# Substitutions in an antibody Fv against a Moraxella WG repeat-containing protein

The target is a WG repeat-containing protein from Moraxella: MNHLPQGLRKLLLIALISAACFAQPTWANIWECHKPQVAGYTRVSCLSEGLAWVQKDGKWGYINKTGKVVIPLQYDDAYSFYEGLAVVKKDGKYGFINKTGKIIVPLQYDDVGAFYEGLAWVYKDGEEFYINKQGQRVD

Starting Fv, numbered sequentially along each chain: VH: QVQLQQSGAELARPGASVKLSCKASGYVFVLYNISWVKQRTGQGLEWIGENIFLKGDAYHNEKFRGKATLTADKSSSTAYVQLSSLTSEDSAVYFCARGGGIISFHYWGQGTLVTVSA VL: DVLMTQTPLSLPVSLGDQASISCRSSQSLLRSSGITYLEWYLQKPGQSPKLLIYKVSNRASGVPDRFSGSGSGTDFTLKISRVEAEDLGVYYCFQNRHYPYTFGGGTKLEIK

Folding the sequences together gives this model.
């Protein structure tokens, strides 16, 4: 028998198609929003405080409303801007950048919350505490 | 005084859709994720996914892709899960909980019973 | 998906007994930070789950010290040093290390 049975060939094709479908992104926007109209990114967020994160080839950066790259794609994860800062991740550590891409809080935390009223909670080495927008611990 | 108040029980026909709500109060809504958890009668807990409000994005457990859609309304501090193309397998209690990632589920809604019957 | 296997499925006890519940994960729950993301929840009949333990061994606020968690990597244990009536219900382990997050199948703690 020089050829696979038709049913087995269909099973192989179904399995490959199913695997490809299940490998598709499971992410979806939470709400209706205005996004920059751009091509060439795997994902584009809503604008938040004038910037939208974008993802391509496993890296995140930020574009403005016209689609211009403001913060180059270099991070392993990125969050929307809130109170002038955004959470970014690189090499397993979180920190905060401003809208020009300047690092305001060094990427040294295992996790972080957003800044609210000038404070963010952070998690480092099994300890949770608050920091101010200068990265200084406050109790 | 963090509270998650869920919408009332749903009775639906196969093939219909329902949209369940989880209204948050007592904290700043966008600063914490909200997860959804399914529990069929006499069975265990299944994590459906989470709204990550600071990303503007939701992650869906692949098992629930095409079944459950997580959305939210910022102005009303309310998270939603829409269940589509209902079958008897969707009959369950659905919980919302504040948390996700490294943030544990300290606060839960009371659960919403969904019953799908012919 | 990370499979979370709990044993036993049912644990009959007398009040005042020590109870021990095992949870094993199919993958390590350790992050590069050195933190392990394993939690324990108790669900009483007709109620929502309640957080007992997070990050393997940290008790949530208001959880009595008769509850303790231990373990590492893929093997975890919840112990109750002296079971009280309010401790009866179904215990779930939960991992929040790998998407999708997953619960164990549950262990019912019940009176003999």
């Amino acid at each position: 028998m020089n050829h696979l049975p038709q049913g087995l060939r269909k099973l192989l094709l179904i399995a490959l198609i199913s695997a490809a479908c299940f490998a598709q992104p499971t992410w979806a926007n939470i709400w209706e929003c205005h996004k920059p109209q751009v091509a060439g990114y795997t994902r584009v967020s809503c604008l938040s405080e004038g910037l939208a994160w974008v993802q391509k080839d496993g890296k995140w950066g930020y574009i403005n409303k016209t689609g211009k790259v403001v913060i180059p794609l270099q991070y392993d994860d990125a969050y929307s801007f809130y109170e002038g800062l955004a959470v970014v991740k690189k090499d397993g550590k979180y920190g905060f950048i401003n809208k020009t891409g300047k690092i305001i809080v060094p990427l040294q935390y295992d996790d972080v919350g957003a800044f609210y009223e000038g404070l963010a909670w952070v998690y480092k080495d099994g300890e949770e505490f608050y920091i101010n927008k200068q990265g200084q611990r406050v109790d | 005084q963090v509270q998650l108040q869920q919408s009332g029980a749903e009775l639906a026909r196969p093939g219909a859709s329902v949209k369940l709500s989880c209204k948050a109060s007592g904290y700043v809504f966008v600063l914490y994720n909200i997860s959804w958890v399914k529990q069929r009668t006499g069975q265990g807990l299944e994590w459906i996914g989470e709204n990550i409000f600071l990303k503007g994005d939701a992650y869906h457990n692949e098992k629930f892709r095409g079944k459950a859609t997580l959305t939210a309304d910022k102005s009303s501090s309310t998270a939603y899960v829409q269940l589509s193309s209902l079958t008897s397998e969707d009959s369950a209690v659905y919980f919302c909980a504040r948390g996700g990632g490294i943030i544990s589920f300290h606060y839960w809604g009371q659960g919403t019973l969904v019953t799908v019957s012919a | 998906d990370v499979l979370m296997t709990q044993t036993p499925l049912s644990l009959p006890v007398s009040l005042g007994d020590q109870a021990s519940i095992s949870c094993r994960s199919s993958q390590s729950l350790l992050r590069s930070s050195g933190i392990t993301y394993l939690e324990w929840y108790l669900q009483k009949p007709g109620q929502s789950p309640k957080l007992l333990i997070y990050k393997v061994s940290n008790r949530a606020s208001g959880v009595p010290d008769r509850f303790s968690g231990s373990g590492s990597g893929t093997d975890f244990t919840l112990k109750i040093s002296r079971v009280e009536a309010e401790d009866l219900g179904v215990y779930y382990c939960f991992q929040n290390r790998h998407y999708p997050y997953t619960f164990g199948g549950g262990t019912k703690l019940e009176i003999k």

All structures and outcomes here are computed rather than measured, with each effect judged by comparing predicted interfaces.

## Trial 1: VH G56H and G101H

VH G56 forms a backbone hydrogen bond with target I30, while VH G101 has no steady contact. What happens when both become histidine?

Prediction: The pair scores below the starting design. VH H56 meets target C46 and hydrogen-bonds to S80, but the I30 bond disappears, as does VH K55's bond to target A78. The new contacts apparently cannot repay these losses.

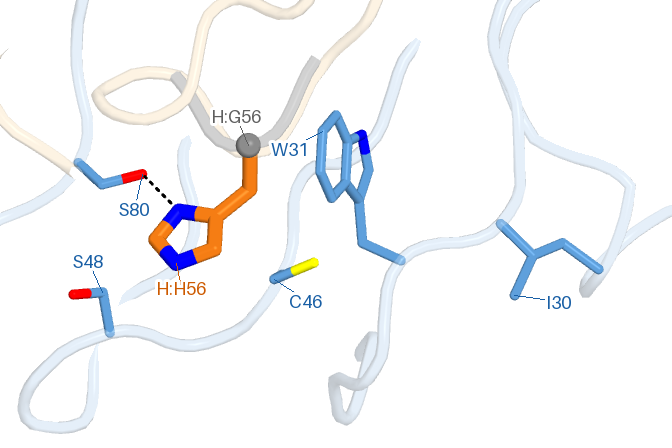
VH G56H, with the old residue gray, the new orange, and target I30, W31, C46 and S80 blue. Throughout, dashed lines are the polar contacts of just the one model drawn; a bond that most other predictions lack is treated as absent in the text.

## Trial 2: VH G56S and I103L

Serine replaces the glycine bonded to target I30, and leucine replaces VH I103, which rests on target W121. Are such modest substitutions tolerated?

Prediction: Together they are predicted to be severely damaging. The Fv cannot be placed reliably, so contacts cannot explain why.

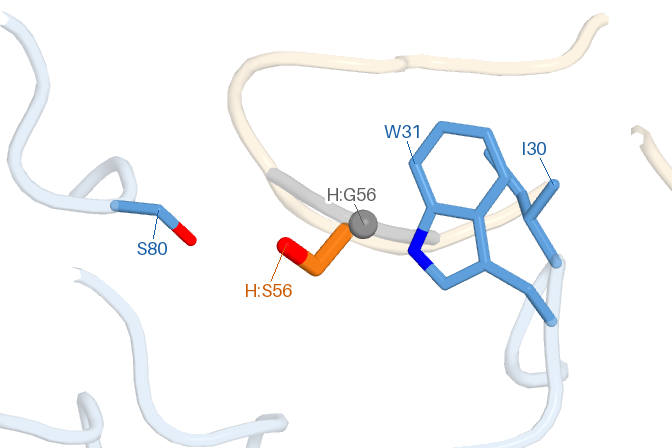
VH G56S, laid onto the earlier pose, with target I30, W31 and S80.

## Trial 3: VH G56H

What does histidine do alone at VH G56, the backbone partner of target I30?

Prediction: It scores far below the starting design. VH H56 again trades target I30 for C46 and S80. The Fv shifts, pulling VH N51 and F53 off target I30 and VH I52 off target W27. A side chain here probably crowds the loop, and G101H may have softened the damage in trial 1.

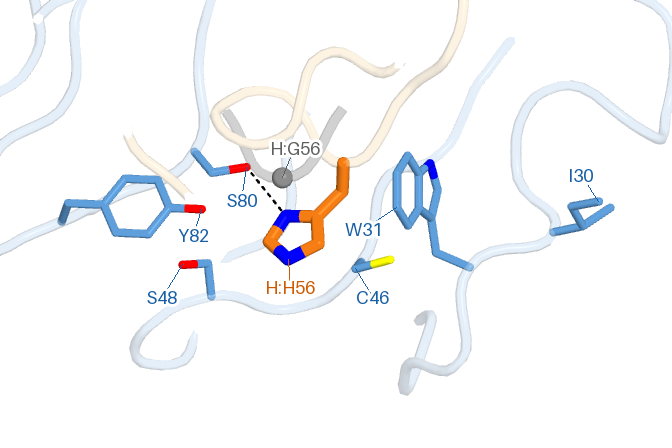
VH G56H among target I30, W31, C46, S80 and Y82.

## Trial 4: VL I35L

VL I35 lies against target Y123. Does leucine's different branching matter?

Prediction: The substitution is predicted to be neutral and is not kept. Leucine retains target Y123 and also reaches G126, suggesting that either isomer can cover the ring.

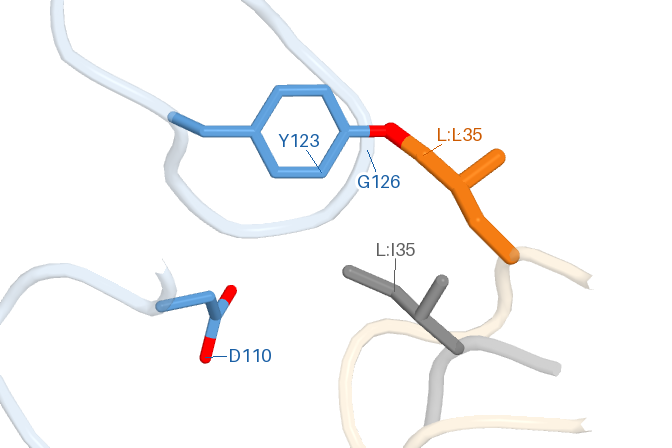
VL I35L beside target D110, Y123 and G126.

## Trial 5: VL S33Y and I35L

VL S33 touches target D110, and VL I35 touches target Y123. What if tyrosine at 33 accompanies leucine at 35?

Prediction: The pair is predicted to be beneficial, giving the best design so far. VL Y33 only grazes target G126, and VL L35 stays on target Y123. Nearby, VL R31 gains hydrogen bonds to the target backbone at G92 and D110, and VL G34 bonds to target Y123. Since I35L alone is neutral, tyrosine probably helps settle the loop, perhaps jointly with leucine.

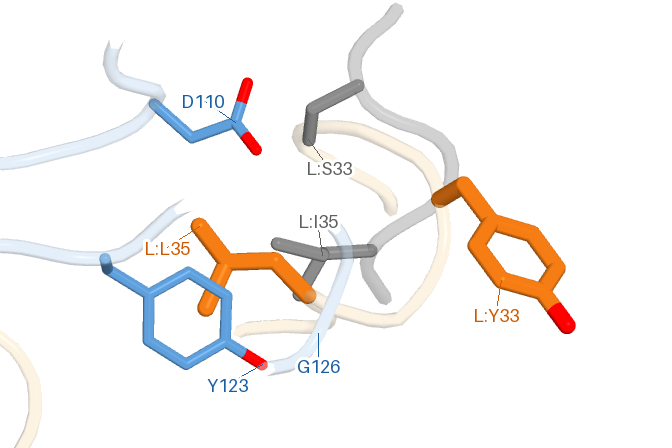
VL S33Y and I35L with target D110, Y123 and G126.

## Trial 6: VL N58D

VL N58 makes no lasting contact with the target. Can a negative charge here matter?

Prediction: The variant scores above the best design so far and replaces it. VL D58 also stays off the target, although VL Y33 gains a backbone hydrogen bond with target G126. The effect may be indirect, and the contacts do not show how it arises.

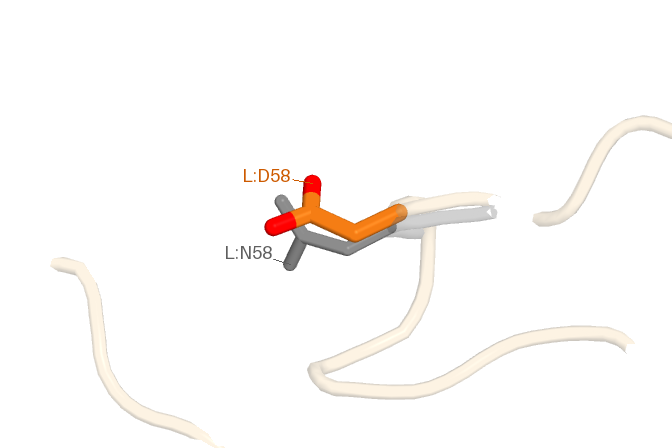
VL N58D, with no target residue close enough to draw.

## Trial 7: VH G56H

With the VL substitutions in place, VH G56 still bonds to target I30. How does histidine fare in this background?

Prediction: It is predicted to destabilize the complex. The I30 bond again gives way to contacts with target C46 and S80, so the preference for glycine appears to persist.

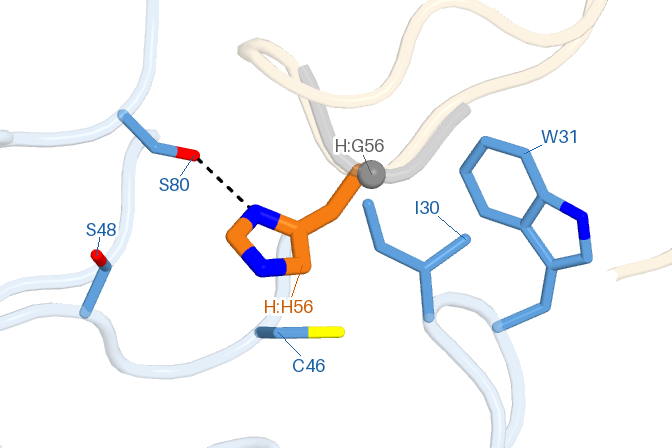
VH G56H, the old binder laid onto the new pose, with target I30, C46 and S80.

## Trial 8: VH I102L

VH I102 sits against target W121 and Y123. Do these rings prefer leucine?

Prediction: Leucine is predicted to be tolerated, without gain, and is not kept. It holds both rings and adds target E128, probably offering much the same hydrophobic surface.

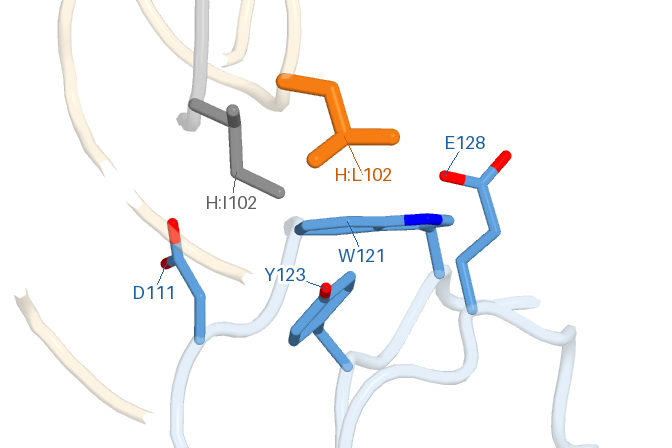
VH I102L near target D111, W121, Y123 and E128.

## Trial 9: VH V28W and VL L35V

VH V28 contacts target Y116, and VL L35 contacts target Y123. What comes of enlarging the first to tryptophan and shrinking the second to valine?

Prediction: By the model, this variant is much less likely to bind. Both contacts survive and VH W28 reaches target Y82, but VH L31 loses that ring, and VL R31 loses its bonds to the target backbone at G92 and D110. Either substitution could be disturbing its own loop.

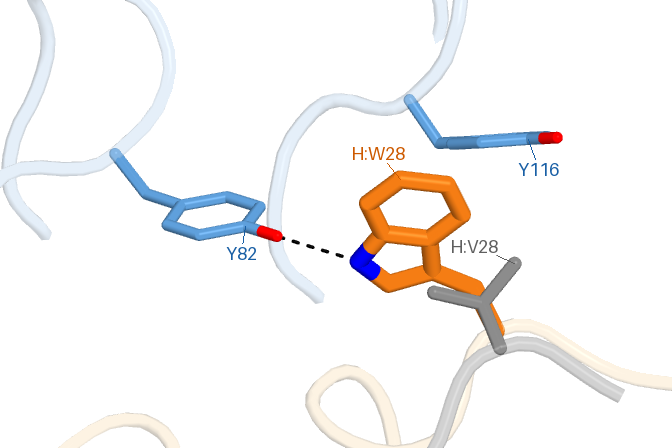
VH V28W with target Y82 and Y116.

## Trial 10: VH K55N

VH K55 forms a salt bridge with target D77, leans on Y79 and hydrogen-bonds to A78, while its backbone bonds to target W53 and S80. Can asparagine stand in?

Prediction: The substitution is predicted to be strongly deleterious. No reliable arrangement of the complex emerges, but a short, neutral side chain would presumably forfeit lysine's reach and salt bridge.

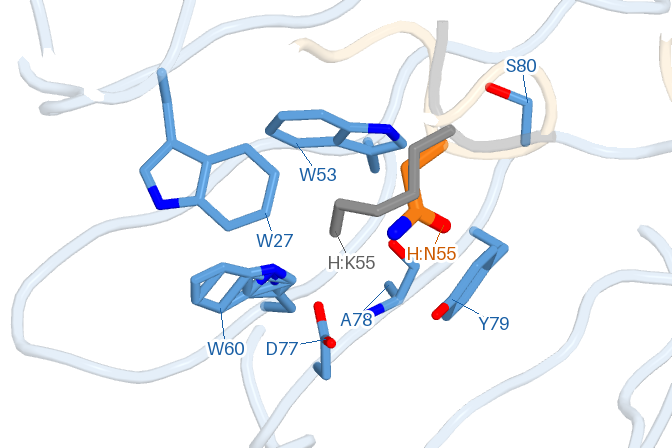
VH K55N, laid onto the earlier pose, with target W53, D77, A78, Y79 and S80.

## Trial 11: VH G56H and G101N

VH G56 bonds to target I30, and VH G101 now brushes target D111 and W121. How does histidine at 56 combine with asparagine at 101?

Prediction: The combination scores below the best design so far. VH N101 presses against target D111 and W121 and bonds to the V112 backbone. However, the Fv shifts and sheds contacts with target I30 and W27, echoing G56H alone in trial 3.

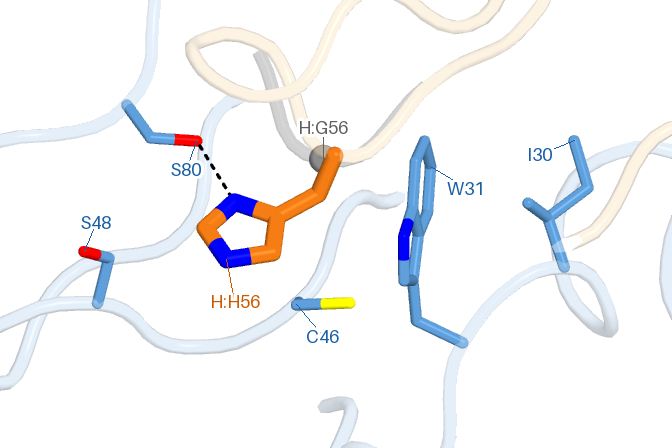
VH G56H near target I30, W31, C46, S48 and S80.

## Trial 12: VH G101H and I102M

VH G101 skims target D111 and W121, while VH I102 covers target W121 and Y123. What do histidine and methionine bring?

Prediction: They are predicted to stabilize the complex, and both are kept. VH H101 lies against target W121 and hydrogen-bonds to it, while VH M102 spans target D111, W121 and Y123. Fuller coverage of this aromatic patch seems to outweigh lost hydrogen bonds from VL Y33 and Y37, though neither substitution is tested alone.

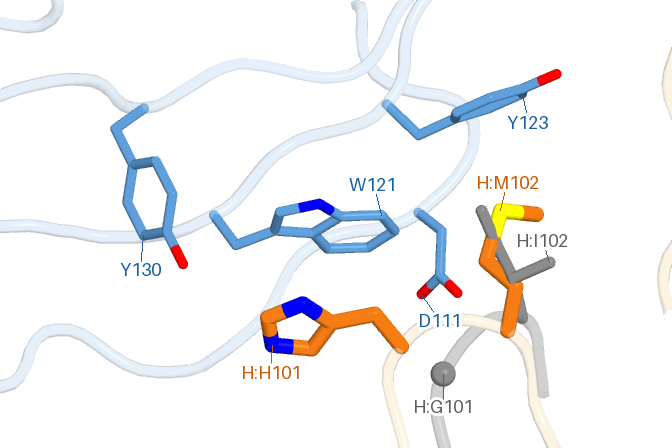
VH G101H and I102M with target D111, W121, Y123 and Y130.

## Trial 13: VH K55R and G56S

VH K55 pairs with target D77, and VH G56 with the backbone of target I30. Is it enough to keep the first positive, as arginine, and the second small, as serine?

Prediction: This variant scores far below the best design so far. VH R55 retains the salt bridge but approaches positively charged target R43. VH S56 exchanges the target I30 bond for contacts with C46 and S80. Repulsion, the lost bond or both may be responsible.

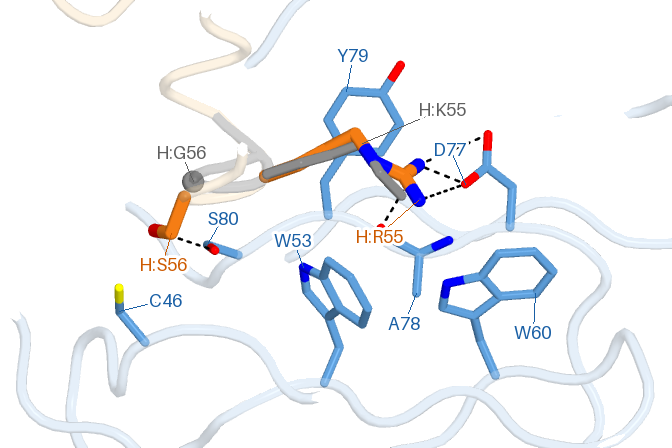
VH K55R and G56S with target C46, W53, D77, Y79 and S80.

## Trial 14: VH G56E and H101D

VH G56 bonds to target I30, and VH H101 to target W121. What if both turn acidic?

Prediction: The pair is predicted to be highly damaging. VH E56 reaches target W31 and C46 but gives up the I30 bond, and VH D101 keeps no steady contact, perhaps repelled by target D111. Either loss could contribute.

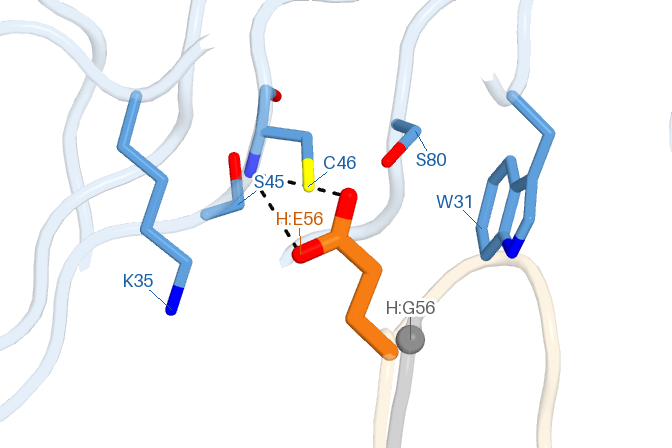
VH G56E, the old binder laid onto the new pose, with target W31, K35, C46 and S80.

## What this target wants from a binder

The overall best design comes from trial 12 and scores far above the start. It carries VH G101H and I102M with VL S33Y, I35L and N58D.

Its sequence: VH: QVQLQQSGAELARPGASVKLSCKASGYVFVLYNISWVKQRTGQGLEWIGENIFLKGDAYHNEKFRGKATLTADKSSSTAYVQLSSLTSEDSAVYFCARGGHMISFHYWGQGTLVTVSA VL: DVLMTQTPLSLPVSLGDQASISCRSSQSLLRSYGLTYLEWYLQKPGQSPKLLIYKVSDRASGVPDRFSGSGSGTDFTLKISRVEAEDLGVYYCFQNRHYPYTFGGGTKLEIK

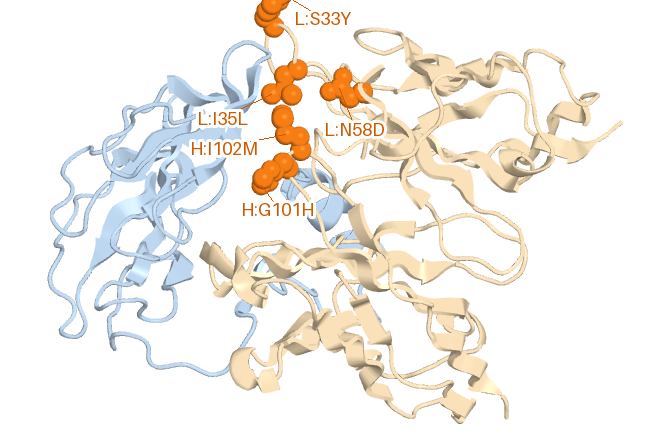
The final complex, with the target pale blue, the binder pale orange and substituted side chains as orange spheres.

The predictions favor close backbone pairing of VH G56, A58, H60 and A72 with target T26, A28 and I30. Alongside it, they favor lysine at VH 55, facing target D77. VH D57, never varied, makes a modelled salt bridge with target R43.

At target W121 and Y123, they favor histidine at VH 101 together with methionine at VH 102. In VL, they favor Y33 with L35, plus D58, with the gains apparently coming through neighboring residues. Aliphatic VH V28, V30 and L31 cover target Y82 and Y116.

The predictions argue against shortening VH K55, combining VH V28W with VL L35V and, most consistently, replacing VH G56. Every variant with a side chain there scores below its parent, even when that side chain makes new contacts.